Q: What surface does the binder cover? The target is a flavin reductase from Cytophagales, possibly one domain of it, and the design is a 77-residue minibinder.

Target: MPKRLLKYKNYDVHSITTITSDGQKNANIATWVMQTAMGGTHLVVALYKTDYTIELVRESGILNVNLLATDQTSLIRKLGQQSGRPIQGGPIQGGPGLEGKRKQTDKFRTLPYALDERGCPYLTEAIGYAQCQVLHTTDSGDHELFVCAVLKQVVLNPDKAVMTNDFIKEKKLVRG

Starting binder: GDDEDDELLRRFERRYEELYRRYEAARGSGNLQELIYEVKDLISDIYFSYFMNDDEDDFPEAAALLARARRLLALLQ

Here is the predicted structure of the unmutated complex.
């Protein structure tokens, strides 16, 4: 039997990075990123409504779209399977000695990154990043669509291959 | 592989059960905000682990857990 039509689409894998004025930063994994303008560069970034990153982008109005490389597959688990949201209590998120204070997993602790001129993170081992400013958003069910102007595009590692959804699936099937 | 996927699902199931127990213990208290945050995080982690690359028909047990987590979020809000 053929798969459902949309399962035939192969998506590039990105990390969305952002920072707020009070210094909260986060990185996620996102595949639904699409260029939507010819005369000037716009990207639409779909963000899942319960993702911590969406809350930060709503506040900051800025983000970087990091185009991930095939040698960054460890980021799927590191960035996609845990939240950077500060939460109160418990040793699970922040470790011993933080009872009664908000705790936060620092996703950036072992992650090679730098800051752009806005103080927004970008991932130095990615192929590159698109520096984005949010223009407006539109509701799309379980995602919100962020229409962004691309202020600049920075290529960091031009010889690396783009991480795609098909690459991730093939590697998992071979290893499983 | 499949063993890693099974272990991942069991970890999410344990997170759900712990959050549900905390909801039961805290219902009527009026201070549920941190629990709401943790349930949102669980929903997002399940989504990113199973459904960003595939759909709900491919992982029916994970889809059922996601539905339970969404229902818990609705109870908290």
């Amino acid at each position: 039997m053929p798969k459902r039509l949309l399962k035939y689409k192969n998506y590039d894998v990105h990390s969305i990075t952002t920072i707020t004025s009070d210094g909260q930063k986060n990185a996620n994994i996102a595949t639904w990123v699409m260029q939507t303008a010819m005369g000037g560069t716009h990207l639409v970034v779909a963000l899942y409504k319960t993702d911590y990153t969406i809350e930060l982008v709503r506040e900051s109005g800025i983000l970087n779209v990091n185009l991930l490389a095939t040698d960054q597959t460890s980021l799927i688990r590191k960035l996609g399977q845990q939240s950077g949201r500060p939460i109160q209590g418990g040793p699970i998120q922040g470790g011993p000695g933080l009872e009664g204070k908000r705790k936060q997993t620092d996703k950036f602790r072992t992650l090679p990154y730098a800051l752009d001129e806005r103080g927004c993170p970008y991932l130095t081992e990615a192929i590159g990043y698109a520096q984005c400013q949010v223009l407006h958003t539109t509701d799309s069910g379980d995602h919100e669509l962020f229409v962004c102007a691309v202020l600049k595009q920075v290529v960091l590692n031009p010889d690396k291959a783009v991480m795609t959804n098909d690459f991730i699936k093939e590697k998992k099937l071979v290893r499983g | 592989g499949d063993d890693e996927d099974d272990e991942l699902l069991r970890r999410f199931e344990r997170r759900y059960e712990e959050l549900y127990r905390r909801y039961e213990a805290a219902r009527g208290s009026g201070n549920l905000q941190e629990l709401i945050y943790e349930v949102k995080d669980l929903i997002s982690d399940i989504y990113f682990s199973y459904f960003m690359n595939d759909d709900e028909d491919d992982f029916p047990e994970a889809a059922a857990l996601l539905a339970r987590a969404r229902r818990l979020l609705a109870l908290l809000q």

A: The binder's second helix lies across target Y48, T50, S83, R85 and H143, reaching a hydrophobic patch around I29. The acidic loop after that helix faces the target's basic R4, K7 and K169. All structures and outcomes here are model predictions, untested by experiment.

Q: Each candidate is built on the running best and compared with it. What does K40->A in the binder's second helix do?

A: It underperforms badly in silico. The lysine rests against target T50, and with alanine no reliable binding mode emerges. The long side chain probably helps seat the helix.

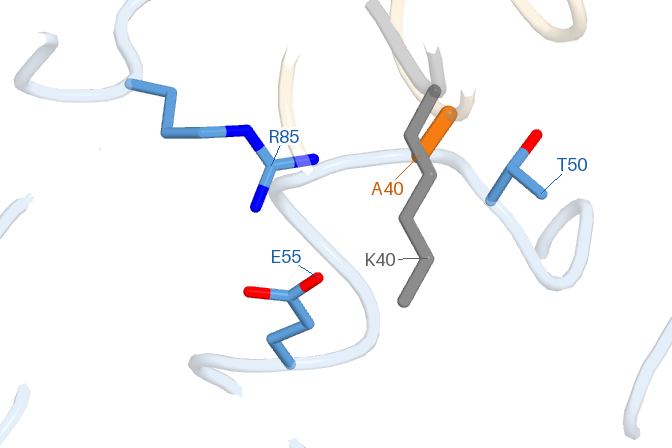
K40->A near target T50, E55 and R85, with the old side chain gray, the new one orange and target residues blue. Here and below, any dashes link polar atoms that lie close in one sampled model; a bond that most other predictions lack is treated as absent in the text.

Q: What about D55->S, in the acidic loop?

A: Predicted binding is essentially unchanged. Serine gives up the salt bridge to target R4 and only grazes it, while binder F59 picks up target G176. That one ion pair seems dispensable, but the mutation is not kept.

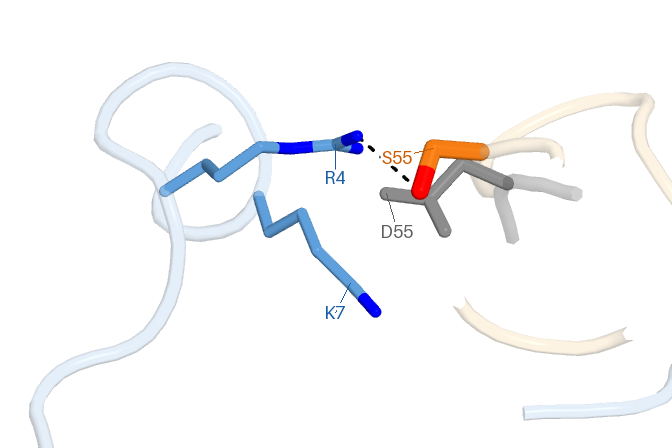
D55->S beside target R4 and K7.

Q: And I43->M, in the second helix?

A: This is predicted to boost binding and becomes the running best. Isoleucine touches target Y48 and T50, methionine only T50. Binder R70 loses its hydrogen bond to Y48, but binder K40 gains a backbone hydrogen bond with T50. The flexible, unbranched side chain may let the helix settle more comfortably there.

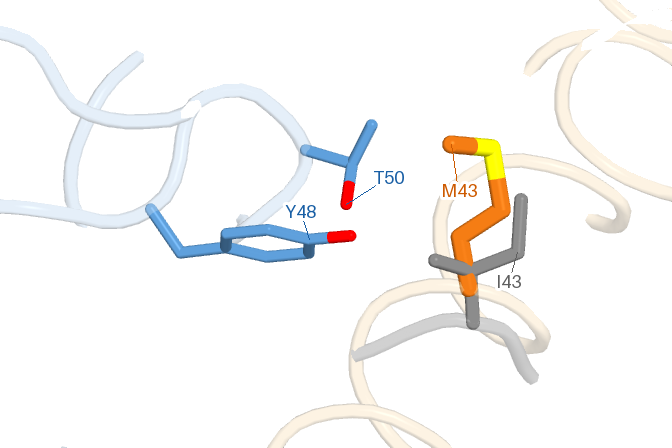
I43->M with target Y48 and T50.

Q: How does the loop mutation F59->Q fare?

A: It performs about level in silico and is set aside. The phenylalanine lies against target R175, whereas glutamine just brushes R175 and G176. Binder N53 gains contact with target K169, which may compensate.

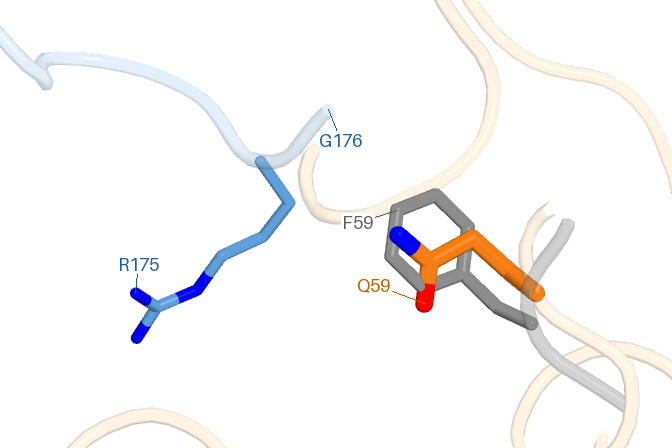
F59->Q near target R175 and G176.

Q: What happens with D41->E + M43->I, both in the second helix?

A: The pair is predicted to diminish binding sharply. Glutamate keeps the aspartate's hydrogen bond to target S83 and salt bridge to R85. Isoleucine restores the earlier contacts with target Y48 and forfeits the backbone bond between binder K40 and target T50. Undoing the methionine plausibly explains part of the drop. The longer acid may add strain, though its contacts show no problem.

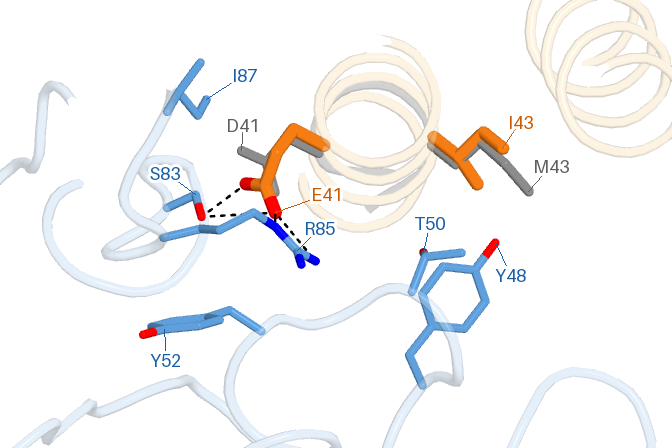
D41->E + M43->I among target Y48, T50, Y52, S83, R85 and I87.

Q: And M43->R?

A: It underperforms by a wide margin in silico. Methionine's contact with target T50 gives way to a complex that cannot be placed with confidence. Arginine is also long and flexible, so its charge and bulky tip are the likely trouble at a site that accepts two nonpolar residues.

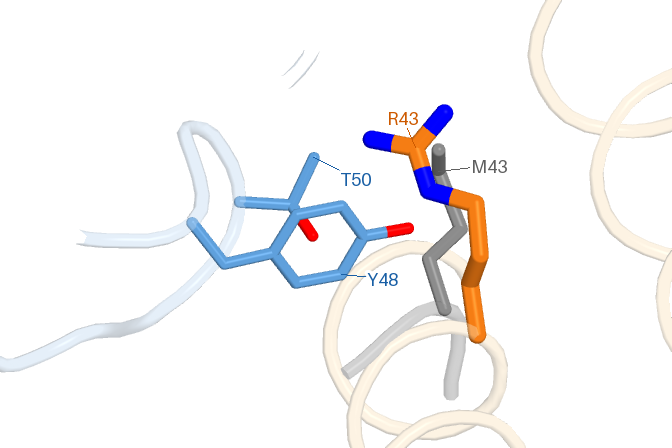
M43->R beside target Y48 and T50.

Q: What comes of E34->M + K40->E, along the same helix?

A: Together they are predicted to diminish binding greatly. Methionine still touches target Q88 but loses the glutamate's hydrogen bond to its backbone and the salt bridge to R102. In the running best, binder K40 pairs with target E55. Glutamate there keeps the T50 contacts but puts two negative charges together. Either mutation could be costly.

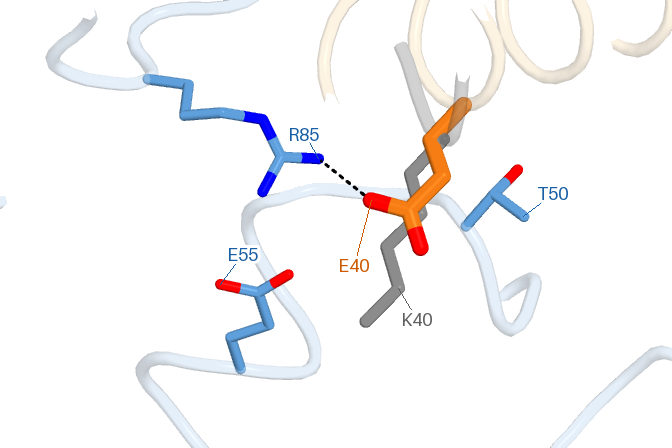
K40->E with target T50, E55 and R85.

Q: How about L8->A + Y50->F, in the first and second helices?

A: This candidate outperforms the running best in silico and replaces it. Neither position changes its own contacts much: binder residue 8 skims target R175, and the ring at 50 still lies on it. Around them, binder E4 reaches target G176, binder F48 meets V174, and binder S49 forms a backbone hydrogen bond with R175. The target's C-terminal tail seems to fit more closely, though this pair alone cannot show which mutation is responsible.

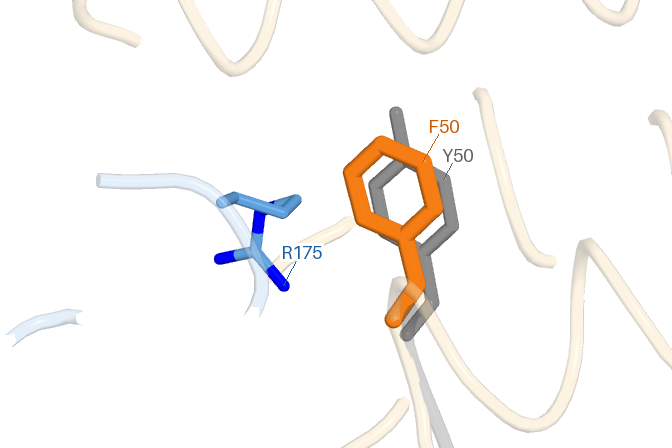
Y50->F against target R175.

Q: What of R22->Q + D54->G, in the first helix and the acidic loop?

A: The combination underperforms in silico. Binder R22 has no stable partner, and glutamine only grazes target I92. Glycine removes the salt bridge that binder D54 now makes with target R175. The binder shifts, gaining contacts with target I92, T31 and N165 but losing those of E4 with G176 and F48 with V174. A lost charge and a floppier loop could explain this, but the two mutations are not separated.

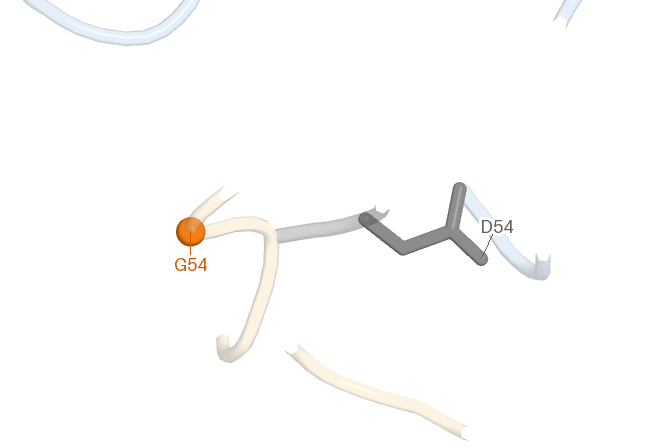
D54->G, with the old binder laid onto the new pose and no target residue close enough to draw.

Q: And D55->Q in that loop?

A: Glutamine is predicted to diminish binding. The aspartate pairs with target R4 and leans on K7, while glutamine only brushes K7 and R175, and binder E4 loses target G176. Serine gave up the same salt bridge harmlessly in an earlier design, so glutamine's size or the altered surroundings may matter more than the charge.

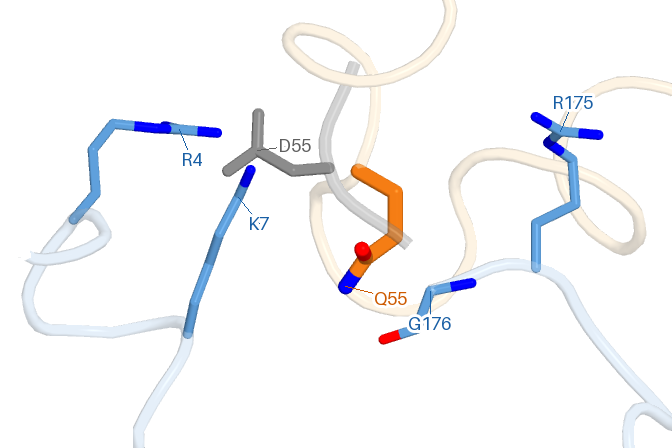
D55->Q among target R4, K7, R175 and G176.

Q: What does A8->G do in the first helix?

A: It underperforms the running best in silico. Alanine's faint contact with target R175 disappears, along with binder E4's contact with G176 and binder S49's backbone bond to R175. Glycine favors helices much less than alanine does, so it may loosen the segment beside the target's tail.

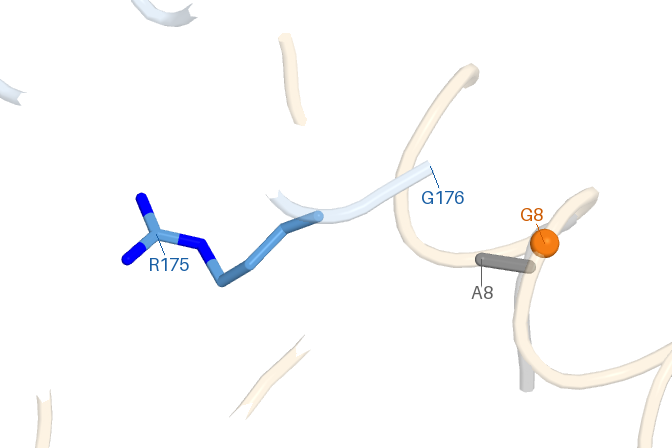
A8->G near target R175 and G176.

Q: And M52->Q, just after the second helix?

A: This mutation is predicted to diminish binding. Methionine nestles against target I29 and T31, whereas glutamine makes only glancing contact from I29 to W32. Binder F48 also loses target V174. The two side chains are similar in length, which suggests that this patch prefers a nonpolar one.

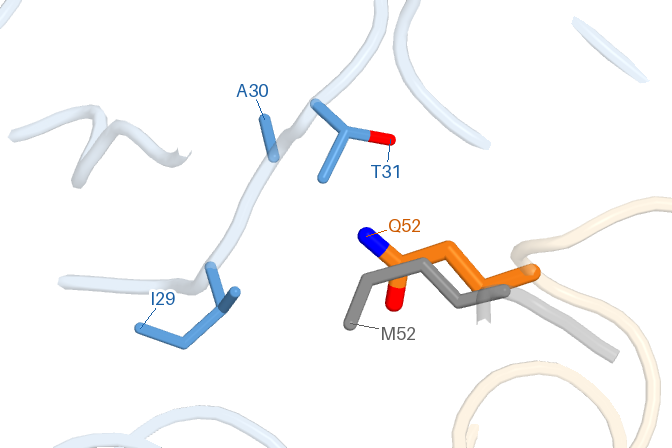
M52->Q beside target I29, A30 and T31.

Q: How does F59->I + L66->A, in the loop and third helix, compare?

A: It underperforms in silico. Isoleucine scarcely reaches target R175, where the ring rested, and alanine drops leucine's marginal contact with target Y48. Binder S44 gains Y48, but binder E4 loses G176. Since glutamine was tolerated at 59 earlier, the missing ring may not be the cause. Trimming L66 could instead weaken the binder's own packing.

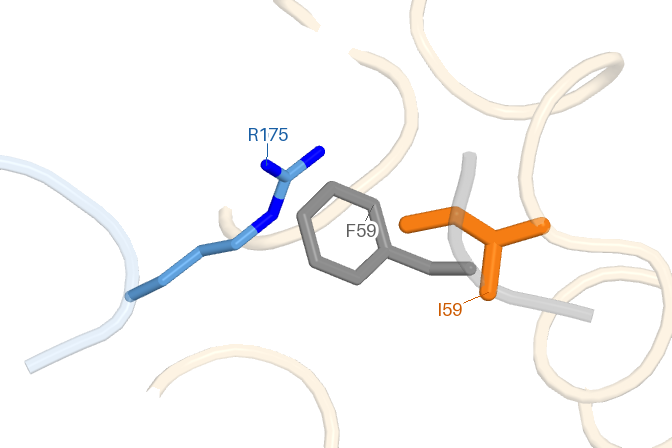
F59->I near target R175.

Q: What about F50->M + F59->K, in the second helix and loop?

A: These are predicted to diminish binding. Both rings lie against target R175, and neither replacement holds a lasting target contact. Binder D5 loses its salt bridge to R175, and the contacts with target G176 and V174 go too. Aromatic faces suit arginine's flat, charged group, while lysine may repel it, but the blame cannot be divided.

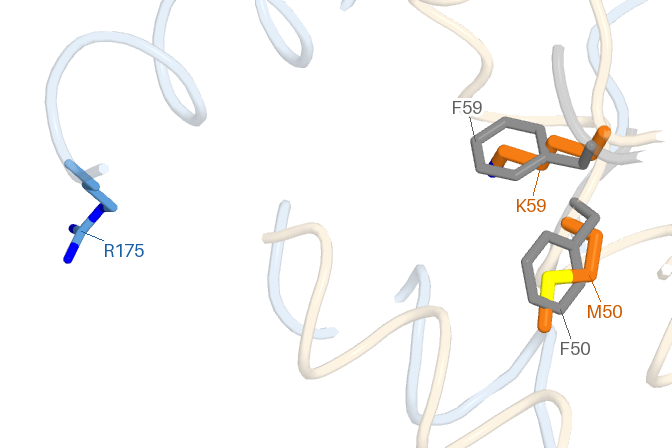
F50->M + F59->K around target R175.

Q: And Y37->Q + M43->I, in the second helix?

A: The candidate underperforms in silico. Glutamine still touches target R85, as tyrosine does, but binder E34 loses its packing with Q88 and its salt bridge to R102. Isoleucine regains target Y48 and again costs binder K40 its backbone bond with T50. That reversal might suffice, so the tyrosine's importance stays uncertain.

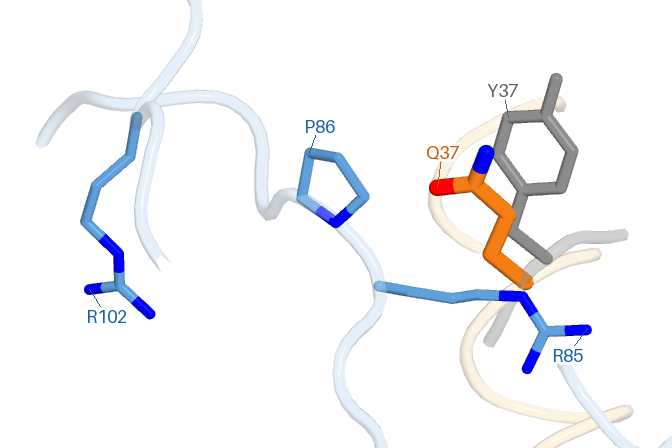
Y37->Q with target R85, P86 and R102.

Q: What does F50->Y do by itself?

A: It neither boosts nor diminishes predicted binding appreciably, so phenylalanine stays. Both rings rest on target R175, and the hydroxyl seems to matter little. This points to L8->A as the likely source of the earlier paired gain, perhaps by making room for the target's tail.

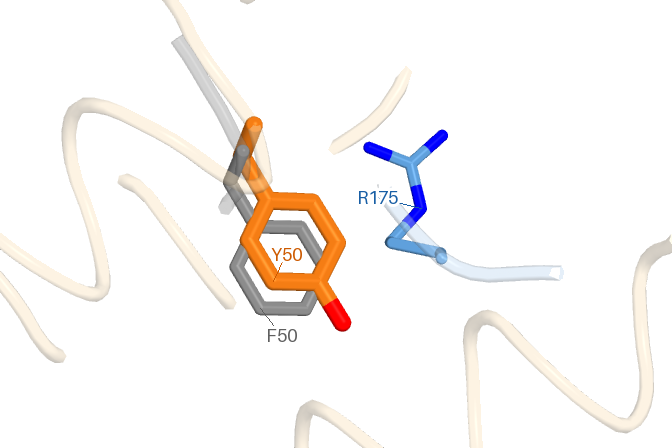
F50->Y against target R175.

Q: What happens with E56->Y + R70->E, in the loop and third helix?

A: The pair outperforms the running best in silico and is kept. Tyrosine trades the glutamate's salt bridge to target R4 for a hydrogen bond to D142. Binder R70 has no steady partner by now, whereas glutamate pairs with target K49. Binder S44 adds a backbone bond with target T50, and binder D54 pairs with target K7. Both new side chains complement their neighbors, so neither can take sole credit.

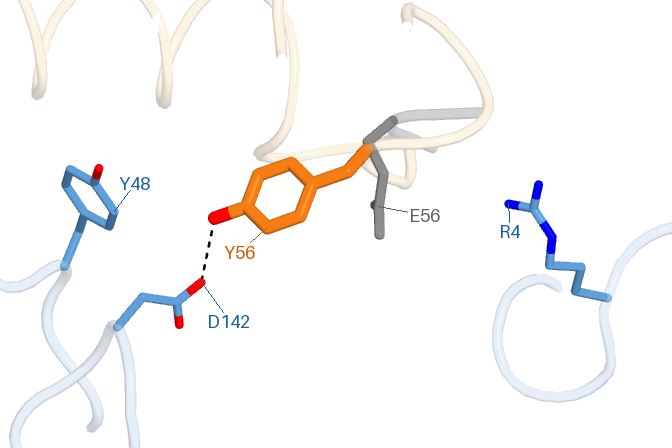
E56->Y with target R4, Y48 and D142.

Q: Which design comes out best overall?

A: That one, carrying L8->A + I43->M + Y50->F + E56->Y + R70->E. It far outperforms the starting binder in silico, with a confidently predicted interface.

Final binder: GDDEDDEALRRFERRYEELYRRYEAARGSGNLQELIYEVKDLMSDIYFSFFMNDDYDDFPEAAALLARAERLLALLQ

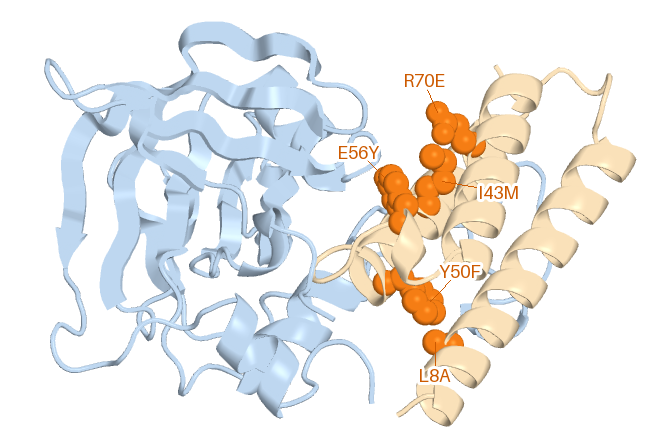
The whole final complex, with the target pale blue, the binder pale orange and side chains that differ from the start as orange spheres.

Q: So what does this target want from a binder?

A: The predictions favor a helix seated on target T50, with binder K40 reaching target E55, methionine at 43 and S44 supplying hydrogen bonds. Further along, binder E34 and D41 pair with target R102 and R85, and binder Y47 meets target Y48 and H143, though these roles are not tested singly. The patch around target I29 suits nonpolar side chains, here binder F48 and M52.

Near target R175, the predictions favor alanine at binder position 8 and accept either phenylalanine or tyrosine at 50. An acidic loop complements target R4, K7, K169 and R175, although not every acid is needed. Binder Y56 and E70, favored as a pair, add partners for target D142 and K49.

The predictions argue most strongly against alanine at binder position 40 and arginine at 43, and also against glycine at 8 and glutamine at 52 or 55. Glutamate at 40 or 41 and glycine at 54 look unfavorable too, but appear only alongside other mutations.